# Mutating a minibinder against a Vagococcus carniphilus GNAT family N-acetyltransferase

Target sequence: MITTLPIEEKNNFHLVVIVEGEVVGTLMLSRTNQTTMRIEQVAISKKVQGQGLGVTLIEYAEEFSSELGFQYIFLTGRESAWSFYEKLGYQGNDVVEMNGTIRIKEFNKIIRVKEMETNG

Starting binder: MRIDNLPAALPWFESEGFEILSYNPDRDLRDEDARSRVLQRIMRLLREAGITARGVYAVDENGDVRFLSGTRSEEEEKLREIVRRAYAE

Backbone model:
Amino acid sequence: MITTLPIEEKNNFHLVVIVEGEVVGTLMLSRTNQTTMRIEQVAISKKVQGQGLGVTLIEYAEEFSSELGFQYIFLTGRESAWSFYEKLGYQGNDVVEMNGTIRIKEFNKIIRVKEMETNG
Amino acid sequence: MRIDNLPAALPWFESEGFEILSYNPDRDLRDEDARSRVLQRIMRLLREAGITARGVYAVDENGDVRFLSGTRSEEEEKLREIVRRAYAE
Repeated sequence: MITTLPIEEKNNFHLVVIVEGEVVGTLMLSRTNQTTMRIEQVAISKKVQGQGLGVTLIEYAEEFSSELGFQYIFLTGRESAWSFYEKLGYQGNDVVEMNGTIRIKEFNKIIRVKEMETNG
Repeated sequence: MRIDNLPAALPWFESEGFEILSYNPDRDLRDEDARSRVLQRIMRLLREAGITARGVYAVDENGDVRFLSGTRSEEEEKLREIVRRAYAE
């Protein structure tokens, strides 16, 4: 049973998807502040592409973060993944930047409305 | 501040057959590298131990392992030991 996280207990997580003893998908989560979790280093094995693993992994990150009390997720997406995040409901900003040879864009998503009562 | 160089972990992930979809360009490169090496150690130790576990797990810097989804494995204690070792190295 997932419980409410004490405010200062944990700041960094890895989510790992294991299939037949191998990690085939992973991401890092980092607490940015009390309300915002950042997704970092999203990596998906090419041998399982086309199986919805990326969608599943991000959805677990969202659920995990929401159950810990976070309201927002923030991430930086490589150009090759922009449509992937858009399909998952992330809002990309209008600013395209270069990081080395890679074009990147920032994305955010509201994963939980701030209400302390019974949730809709 | 924006990082001008790619994280050191990106070439490693790509050489292992992963596609990187996002990363944190603002994170100190040494901190990013240290975090990625924990994952590298987890992957190595899983292979060496012959783990057959499957599922989605959340692991953290304290070596805690939380099962999120899938079929629970009788190997969870072995998985916790692997995670503890990976963070301790």

All structures and binding outcomes here are computed predictions, with no affinity measurements behind them.

## Round 1: L6N and S69L

Binder loop residue Leu6 grazed target Asn99 and Ile102, while Ser69, on strand 3, hydrogen-bonded to target Tyr60. With these mutations, the binder was predicted to bind far worse than the starting design, which remained the current lead. No reliable pose emerged. Leucine cannot make serine's hydrogen bond, but either change could have been responsible.

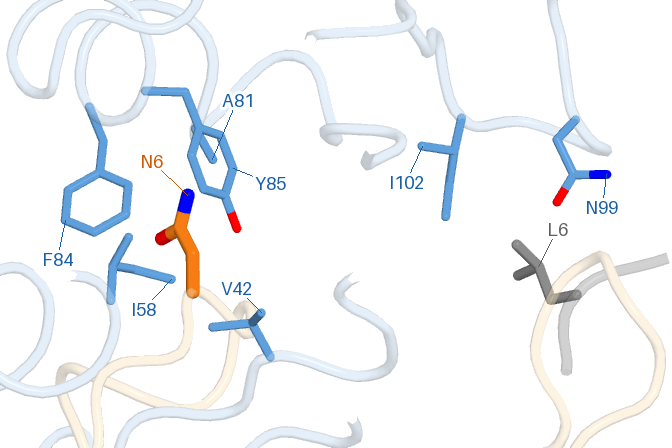
L6N overlaid on the earlier pose near target Asn99 and Ile102, with the old side chain gray, the new one orange and target residues blue. Throughout, dashed lines are the polar contacts of just the one model drawn; the text counts only contacts that most of the models share.

## Round 2: L6R and P25S

Leu6 was changed again, along with loop residue Pro25, which rested against target Thr76 and Ile104. The variant kept roughly the same predicted affinity and was not adopted. Neither new residue held a steady contact, suggesting that the original contacts were dispensable.

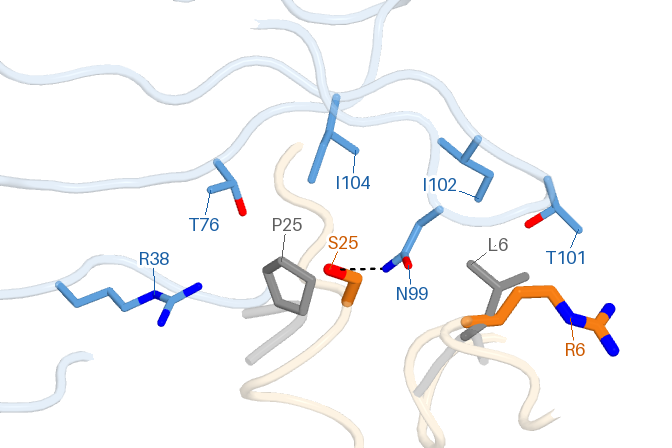
P25S and L6R with target Thr76, Asn99, Ile102 and Ile104.

## Round 3: G17S and R35K

The binder's Gly17 loop backbone bonded to target Lys46. Arg35, on helix 2, touched target Asn12, Met28 and Ser30 and formed a salt bridge with Glu40. The mutant appeared less tightly bound in the model. Ser17 kept the backbone bond, but Lys35 moved to target His14 and Thr26. The pose shifted and binder Phe13 lost packing, which may explain the decline.

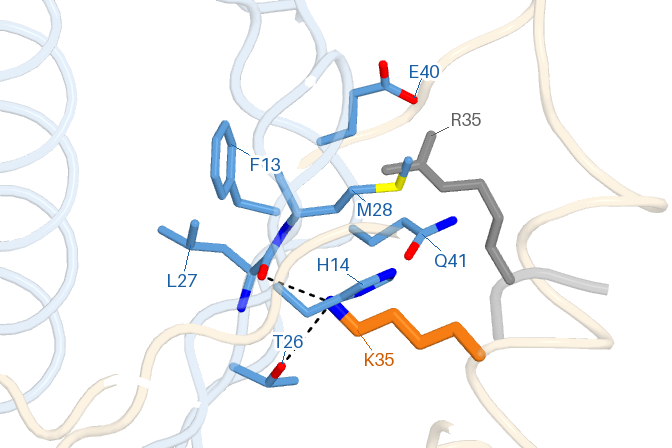
R35K with target His14, Thr26, Met28 and Glu40.

## Round 4: E32T and V59K

Binder loop residue Glu32 hydrogen-bonded to target Gln41 near the like-charged Glu40, and Val59, on strand 2, paired with target His14. The binder ended up with weaker predicted binding. Both contacts survived and Lys59 added a salt bridge to target Glu9, but binder Asp60 and Glu61 lost polar contacts, possibly offsetting that gain.

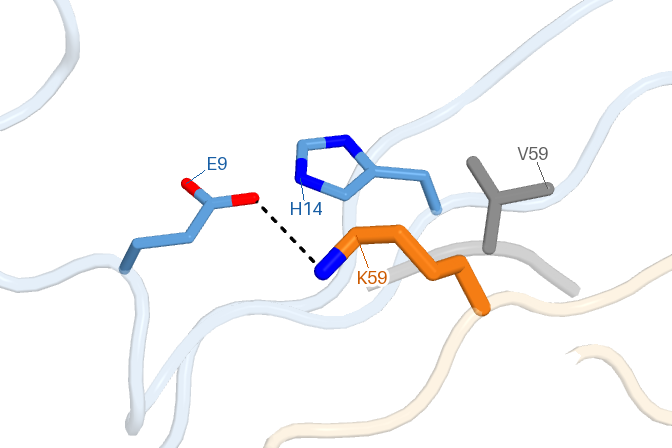
V59K with target Glu9 and His14.

## Round 5: I20V and A53P

Ile20, on binder strand 1, touched target Ala43 and Arg78, and the Ala53 loop backbone bonded to target Gly21. This variant gained predicted affinity and became the current lead, carrying both mutations forward. Val20 made only glancing contact. Pro53 kept the backbone bond and nestled against Gly21, while binder Thr52 reached target Glu20. Proline may have stiffened the loop in a useful shape, though its effect was not isolated.

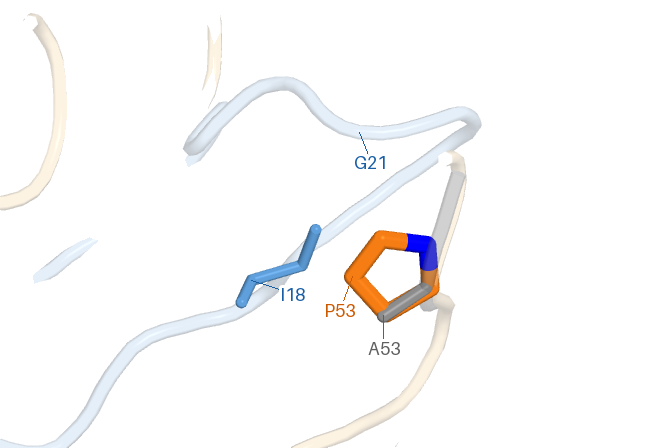
A53P with target Ile18 and Gly21.

## Round 6: N24L and G55W

Binder loop residue Asn24 hydrogen-bonded to target Arg38 and Thr76, and Gly55, on strand 2, paired with target Ile18. With this pair, the modelled binding was far weaker than the current lead's. Leu24 lay against target Arg38 and Glu40 without hydrogen bonds, a probable mismatch of grease and charge. Trp55 leaned on Ile18 and may have displaced binder Leu79, which lost that contact.

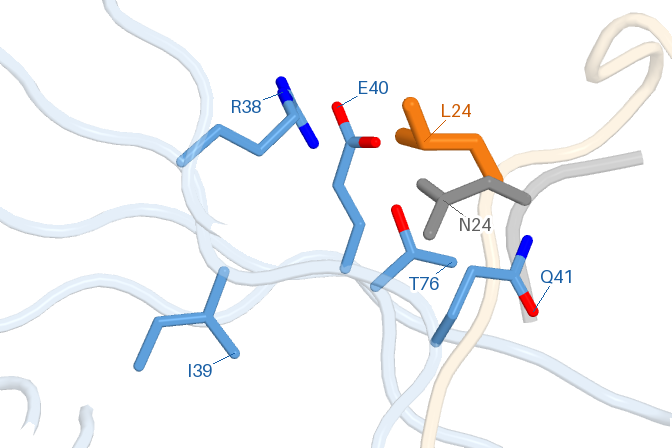
N24L with target Arg38, Glu40 and Thr76.

## Round 7: Y23E and V56I

Binder loop residue Tyr23 bonded to the backbone of target Thr76 and covered Arg78, Ile102 and Ile104. Val56, on strand 2, sat against target Val17 and Tyr60. The binder was predicted to bind about as well as before, so the current lead stayed. Ile56 kept valine's partners. Glu23 retained the backbone pairing and engaged target Arg78 and Asn99, perhaps replacing ring packing with polar attraction.

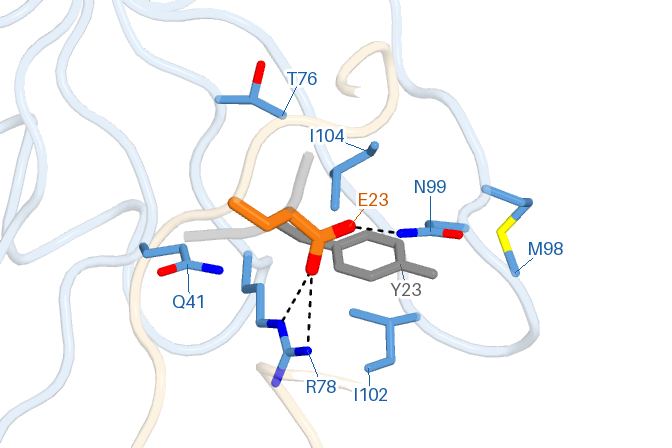
Y23E with target Thr76, Arg78 and Asn99.

## Round 8: E14W and D60E

Glu14, on binder helix 1, had no steady contact, while Asp60, on strand 2, formed a salt bridge with target Lys10 and touched target Phe13. The variant lost a great deal of predicted affinity. Trp14 found no partner. Glu60 kept the bridge, but neighboring Glu61 lost its bonds to target Asn11 and Asn12, so the longer acid may have disturbed this end of the strand.

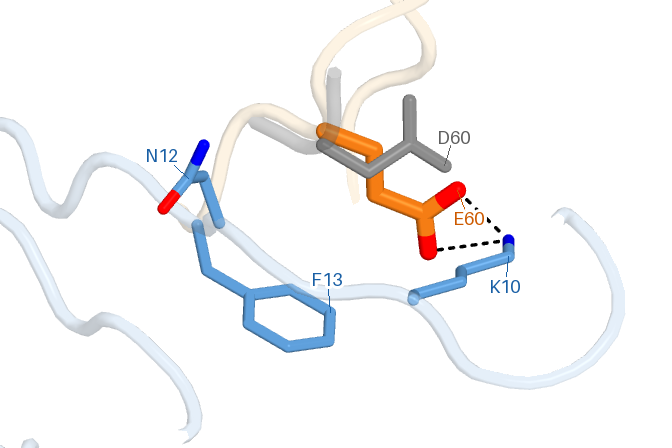
D60E with target Lys10, Asn12 and Phe13.

## Round 9: S22Q and D60E

D60E was paired here with a change to binder loop residue Ser22, which hydrogen-bonded to the backbone of target Gln41 and Val42. The mutant appeared much less tightly bound in the model. Gln22 reached to target Ile39 instead, probably too long for serine's niche. Glu60 lost the Lys10 bridge, and binder Glu61 again let go of target Asn11.

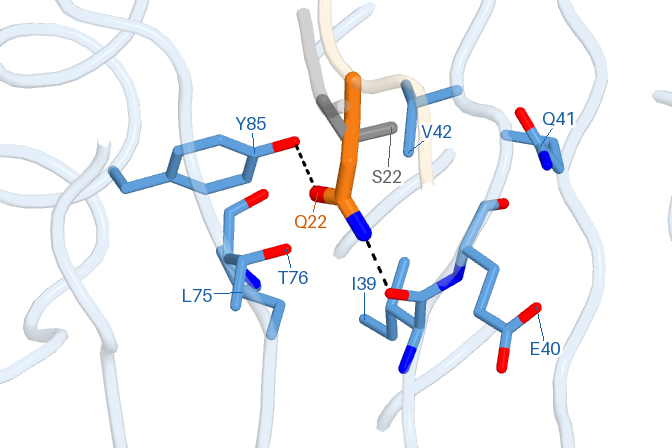
S22Q with target Ile39, Glu40, Gln41 and Val42.

## Round 10: Y23A and L46K

Binder Tyr23 covered target Arg78, Ile102 and Ile104, and Leu46, on helix 2, brushed target Ile18, Gly21 and Val23. The binder ended up with far weaker predicted binding. Ala23 kept only its backbone pairing and, unlike glutamate, offered nothing in the ring's place. Lys46 bonded to the Gly21 backbone but brought charge to a largely nonpolar patch. Either could have hurt.

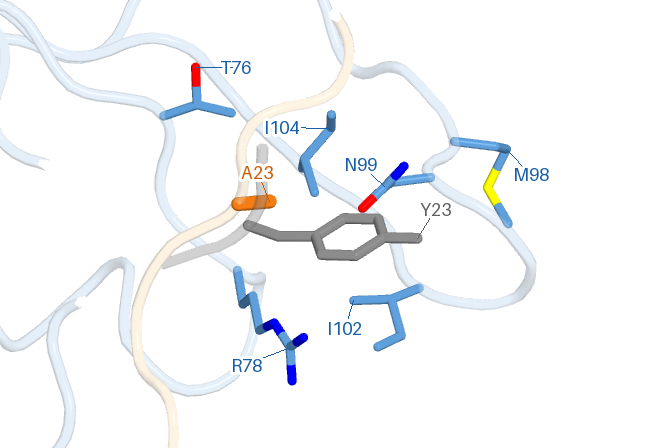
Y23A with target Thr76, Arg78, Ile102 and Ile104.

## Round 11: F13V and V56Y

Phe13, on binder helix 1, rested on target Thr26 and Ala43, and Val56 on target Val17 and Tyr60. The variant's predicted affinity fell sharply, and no trustworthy pose was found. Valine may have been too small to replace the ring, or tyrosine too bulky for its site.

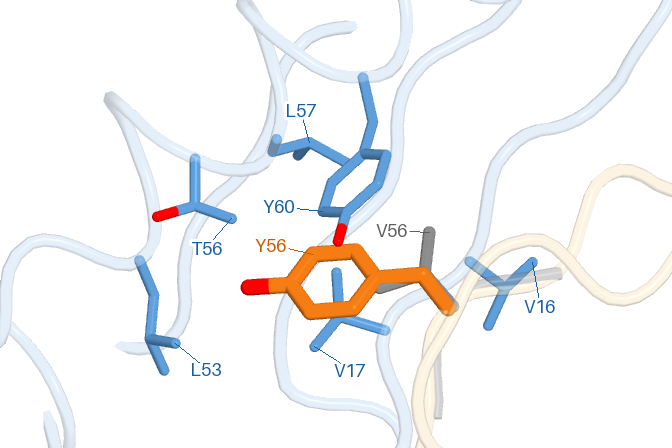
V56Y with target Val17, Leu57 and Tyr60.

## Round 12: L46R and I51Y

Binder Leu46 lay at the edge of target Ile18, Gly21 and Val23, and loop residue Ile51 grazed Gly21. With these mutations, binding was predicted to be far weaker. The model could not place the binder with confidence. The faint original contacts explained little, though larger side chains may have crowded the target loop or upset the binder's fold.

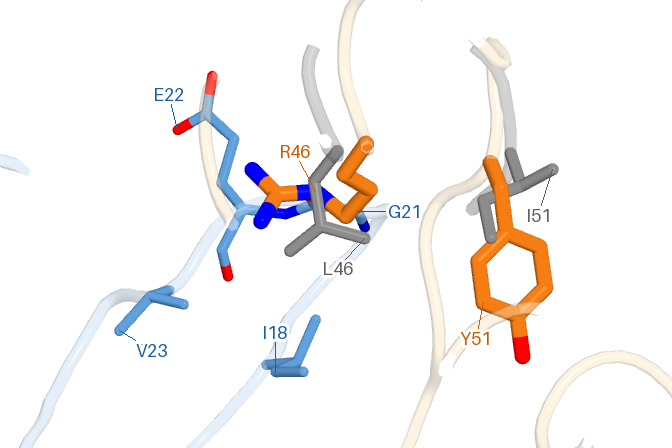
L46R and I51Y overlaid on the earlier pose near target Ile18, Gly21, Glu22 and Val23.

## Round 13: V20E and N62S

Binder Val20 lightly touched target Val42, Ala43 and Arg78, and loop residue Asn62 skimmed target Lys10. The binder came out with poorer predicted binding. Glu20 formed a salt bridge with Arg78, and Ser62 touched target Thr4. These contacts did not explain the loss, although partly burying an acid can cost more than its salt bridge repays.

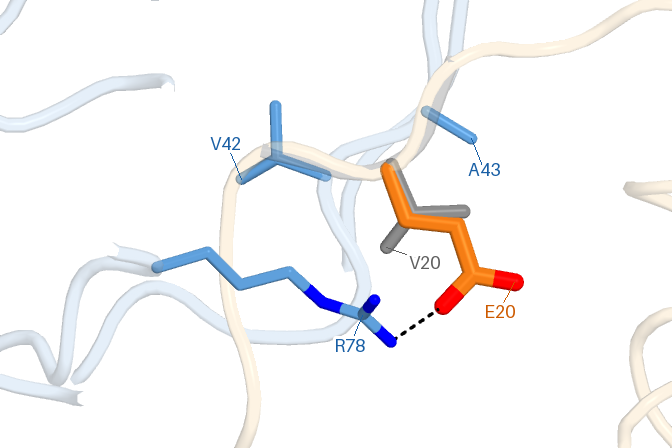
V20E with target Val42, Ala43 and Arg78.

## Round 14: F13N and R27A

Binder Phe13 lay on target Thr26 and Ala43, while loop residue Arg27 formed a salt bridge with target Glu40, close to Arg38. The variant lost much of its predicted affinity. Neither replacement held a steady contact, and binder Leu39 also left Thr26. Removing a hydrophobic anchor and a charge pair together probably loosened this region.

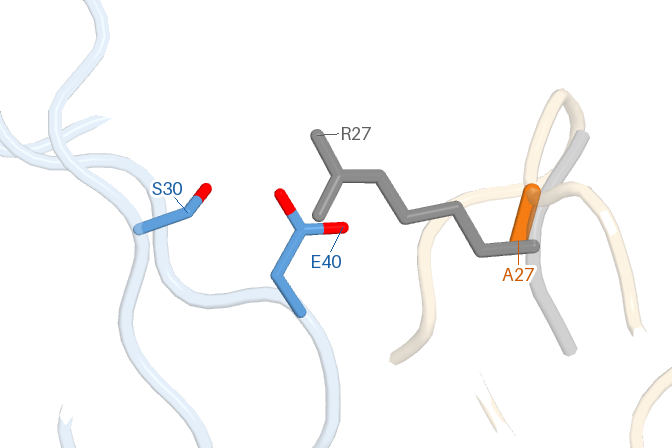
R27A with target Ser30 and Glu40.

## Round 15: V56L and Y87V

Binder Val56 contacted target Val17 and Tyr60, and Tyr87, on helix 3, only grazed target His14. The mutant appeared about as tightly bound in the model and was not kept. Val87 made no steady contact. Leu56 retained both partners, as isoleucine had, suggesting room for any medium aliphatic side chain.

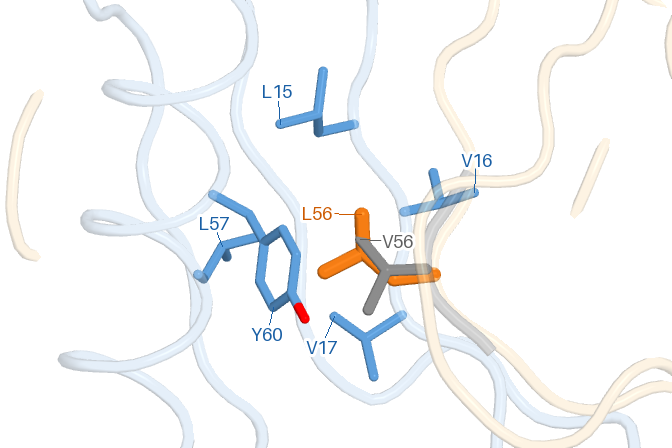
V56L with target Val17 and Tyr60.

## Round 16: R27A and T52D

Binder Arg27 paired with target Glu40, and loop residue Thr52 rested on target Glu20. The binder ended up far weaker in predicted binding. Ala27 again had no partner. Asp52 bonded to the backbone of target Glu20 and Gly21, but binder Pro53 lost its own bond to Gly21. The repeated decline cast suspicion on R27A, although it was never tested alone.

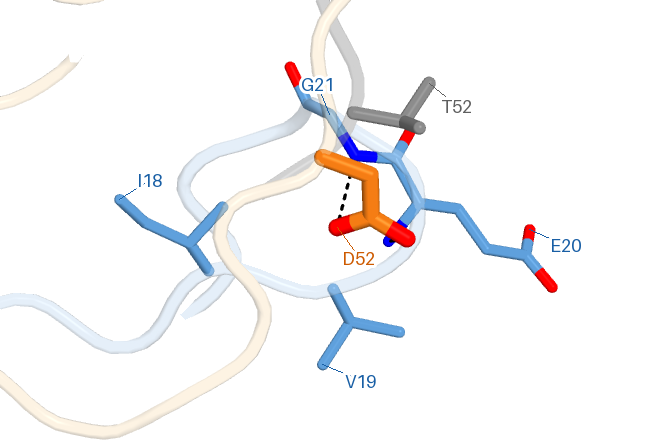
T52D with target Glu20 and Gly21.

## Round 17: S22H and M43L

Binder Ser22 bonded to the backbone of target Gln41 and Val42, and Met43, on helix 2, touched target Val23. The variant suffered a large loss of predicted affinity and gave no dependable pose. As with glutamine, a larger residue may not have fitted at position 22, though M43L could also have contributed.

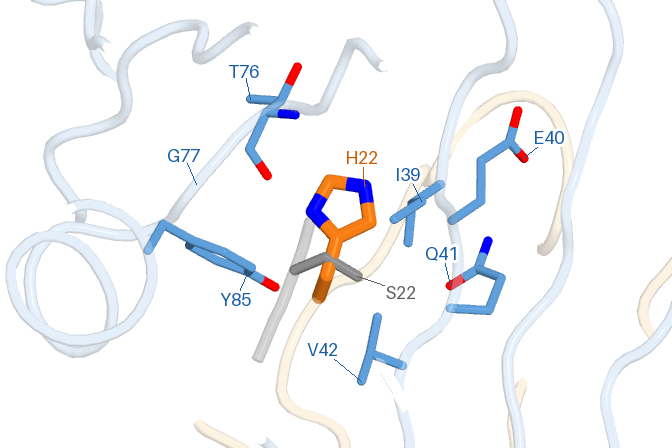
S22H with target Gln41, Val42 and Tyr85.

## Round 18: A9I and R35N

Ala9, on binder helix 1, just reached target Gln41, and Arg35 lay against target His14 and Met28. With these mutations, the binder was predicted to bind more tightly and became the current lead. Ile9 packed against Gln41, while Asn35 hydrogen-bonded to target Asn12 and His14. Fuller packing, a short neutral polar group suited to that strand, or both may have helped.

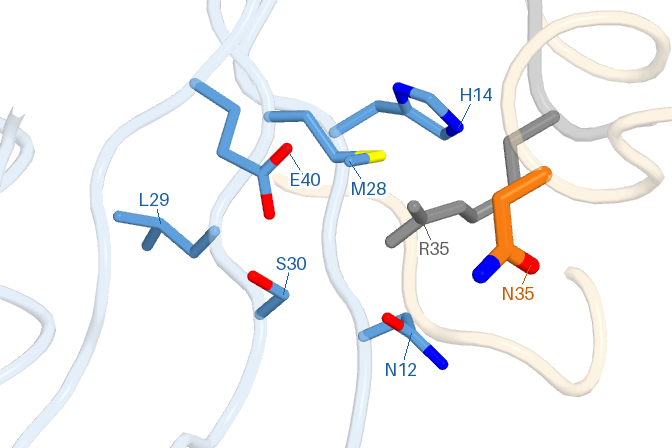
R35N with target Asn12, His14 and Met28.

## Round 19: V38Q and L46V

On binder helix 2, Val38 had no steady target contact, and Leu46 now packed against target Ile18 and Gly21. The binder ended up with weaker predicted binding. Gln38 found no partner, Val46 shifted toward target Glu22 and Val23, and backbone contacts around binder Ser22 rearranged. Leucine's reach may have suited the site better, but the contacts gave no clear cause.

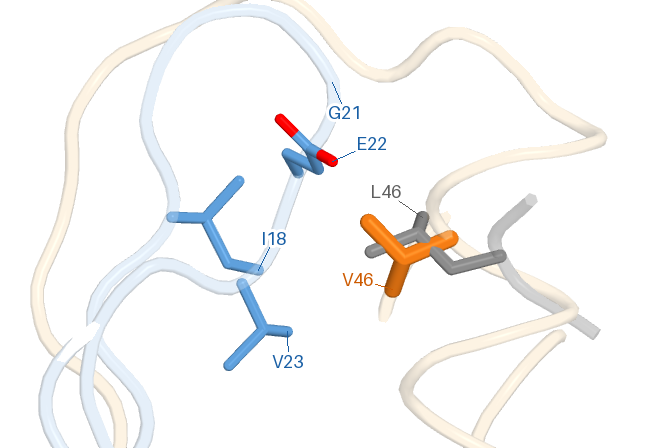
L46V with target Ile18, Gly21, Glu22 and Val23.

## The resulting design

The best design came from round 18 and carried A9I, I20V, R35N and A53P. It had a confidently modelled interface and was predicted to bind far better than the start.

Final binder: MRIDNLPAILPWFESEGFEVLSYNPDRDLRDEDANSRVLQRIMRLLREAGITPRGVYAVDENGDVRFLSGTRSEEEEKLREIVRRAYAE

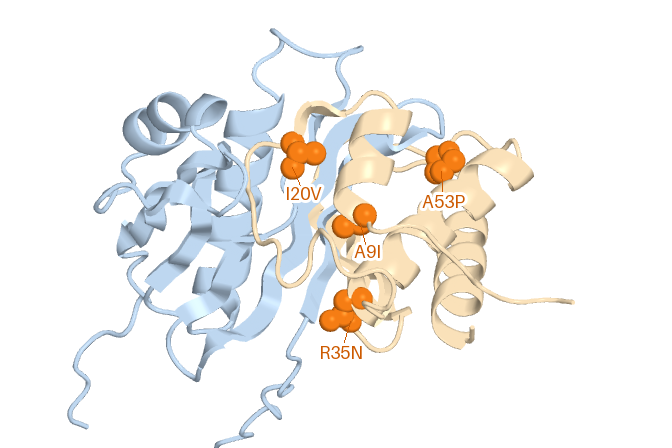
The whole final complex, with the target pale blue, the binder pale orange and side chains that differ from the start as orange spheres.

## What this target wants

The predictions favored backbone pairing along two stretches: binder residues 17–23 with target Val42, Ile44, Lys46 and Thr76, and binder residues 53–61 with target Asn12, His14, Val16, Ile18 and Gly21. Binder Phe13, Phe18 and Leu21 supplied hydrophobic packing around target Thr26, Ala43 and Phe84, while a medium aliphatic residue at 56 suited target Val17 and Tyr60.

Among the binder's polar positions, the models favored small Ser22 against the target backbone, Asn24 and Arg27 by target Glu40, Asp60 by Lys10 and Ser69 by Tyr60. Position 23 accepted tyrosine or glutamate, both able to engage target Arg78. Ile9 with Asn35, and Val20 with Pro53, improved predicted binding as pairs.

Mutations came in pairs, so individual blame remains an inference. Still, the predictions argued against enlarging binder Ser22 or Asp60, shrinking Phe13, cutting Tyr23 or Arg27 to alanine, replacing Leu46, or placing bulky aromatics at 55 and 56. A new salt bridge did not by itself ensure better predicted binding.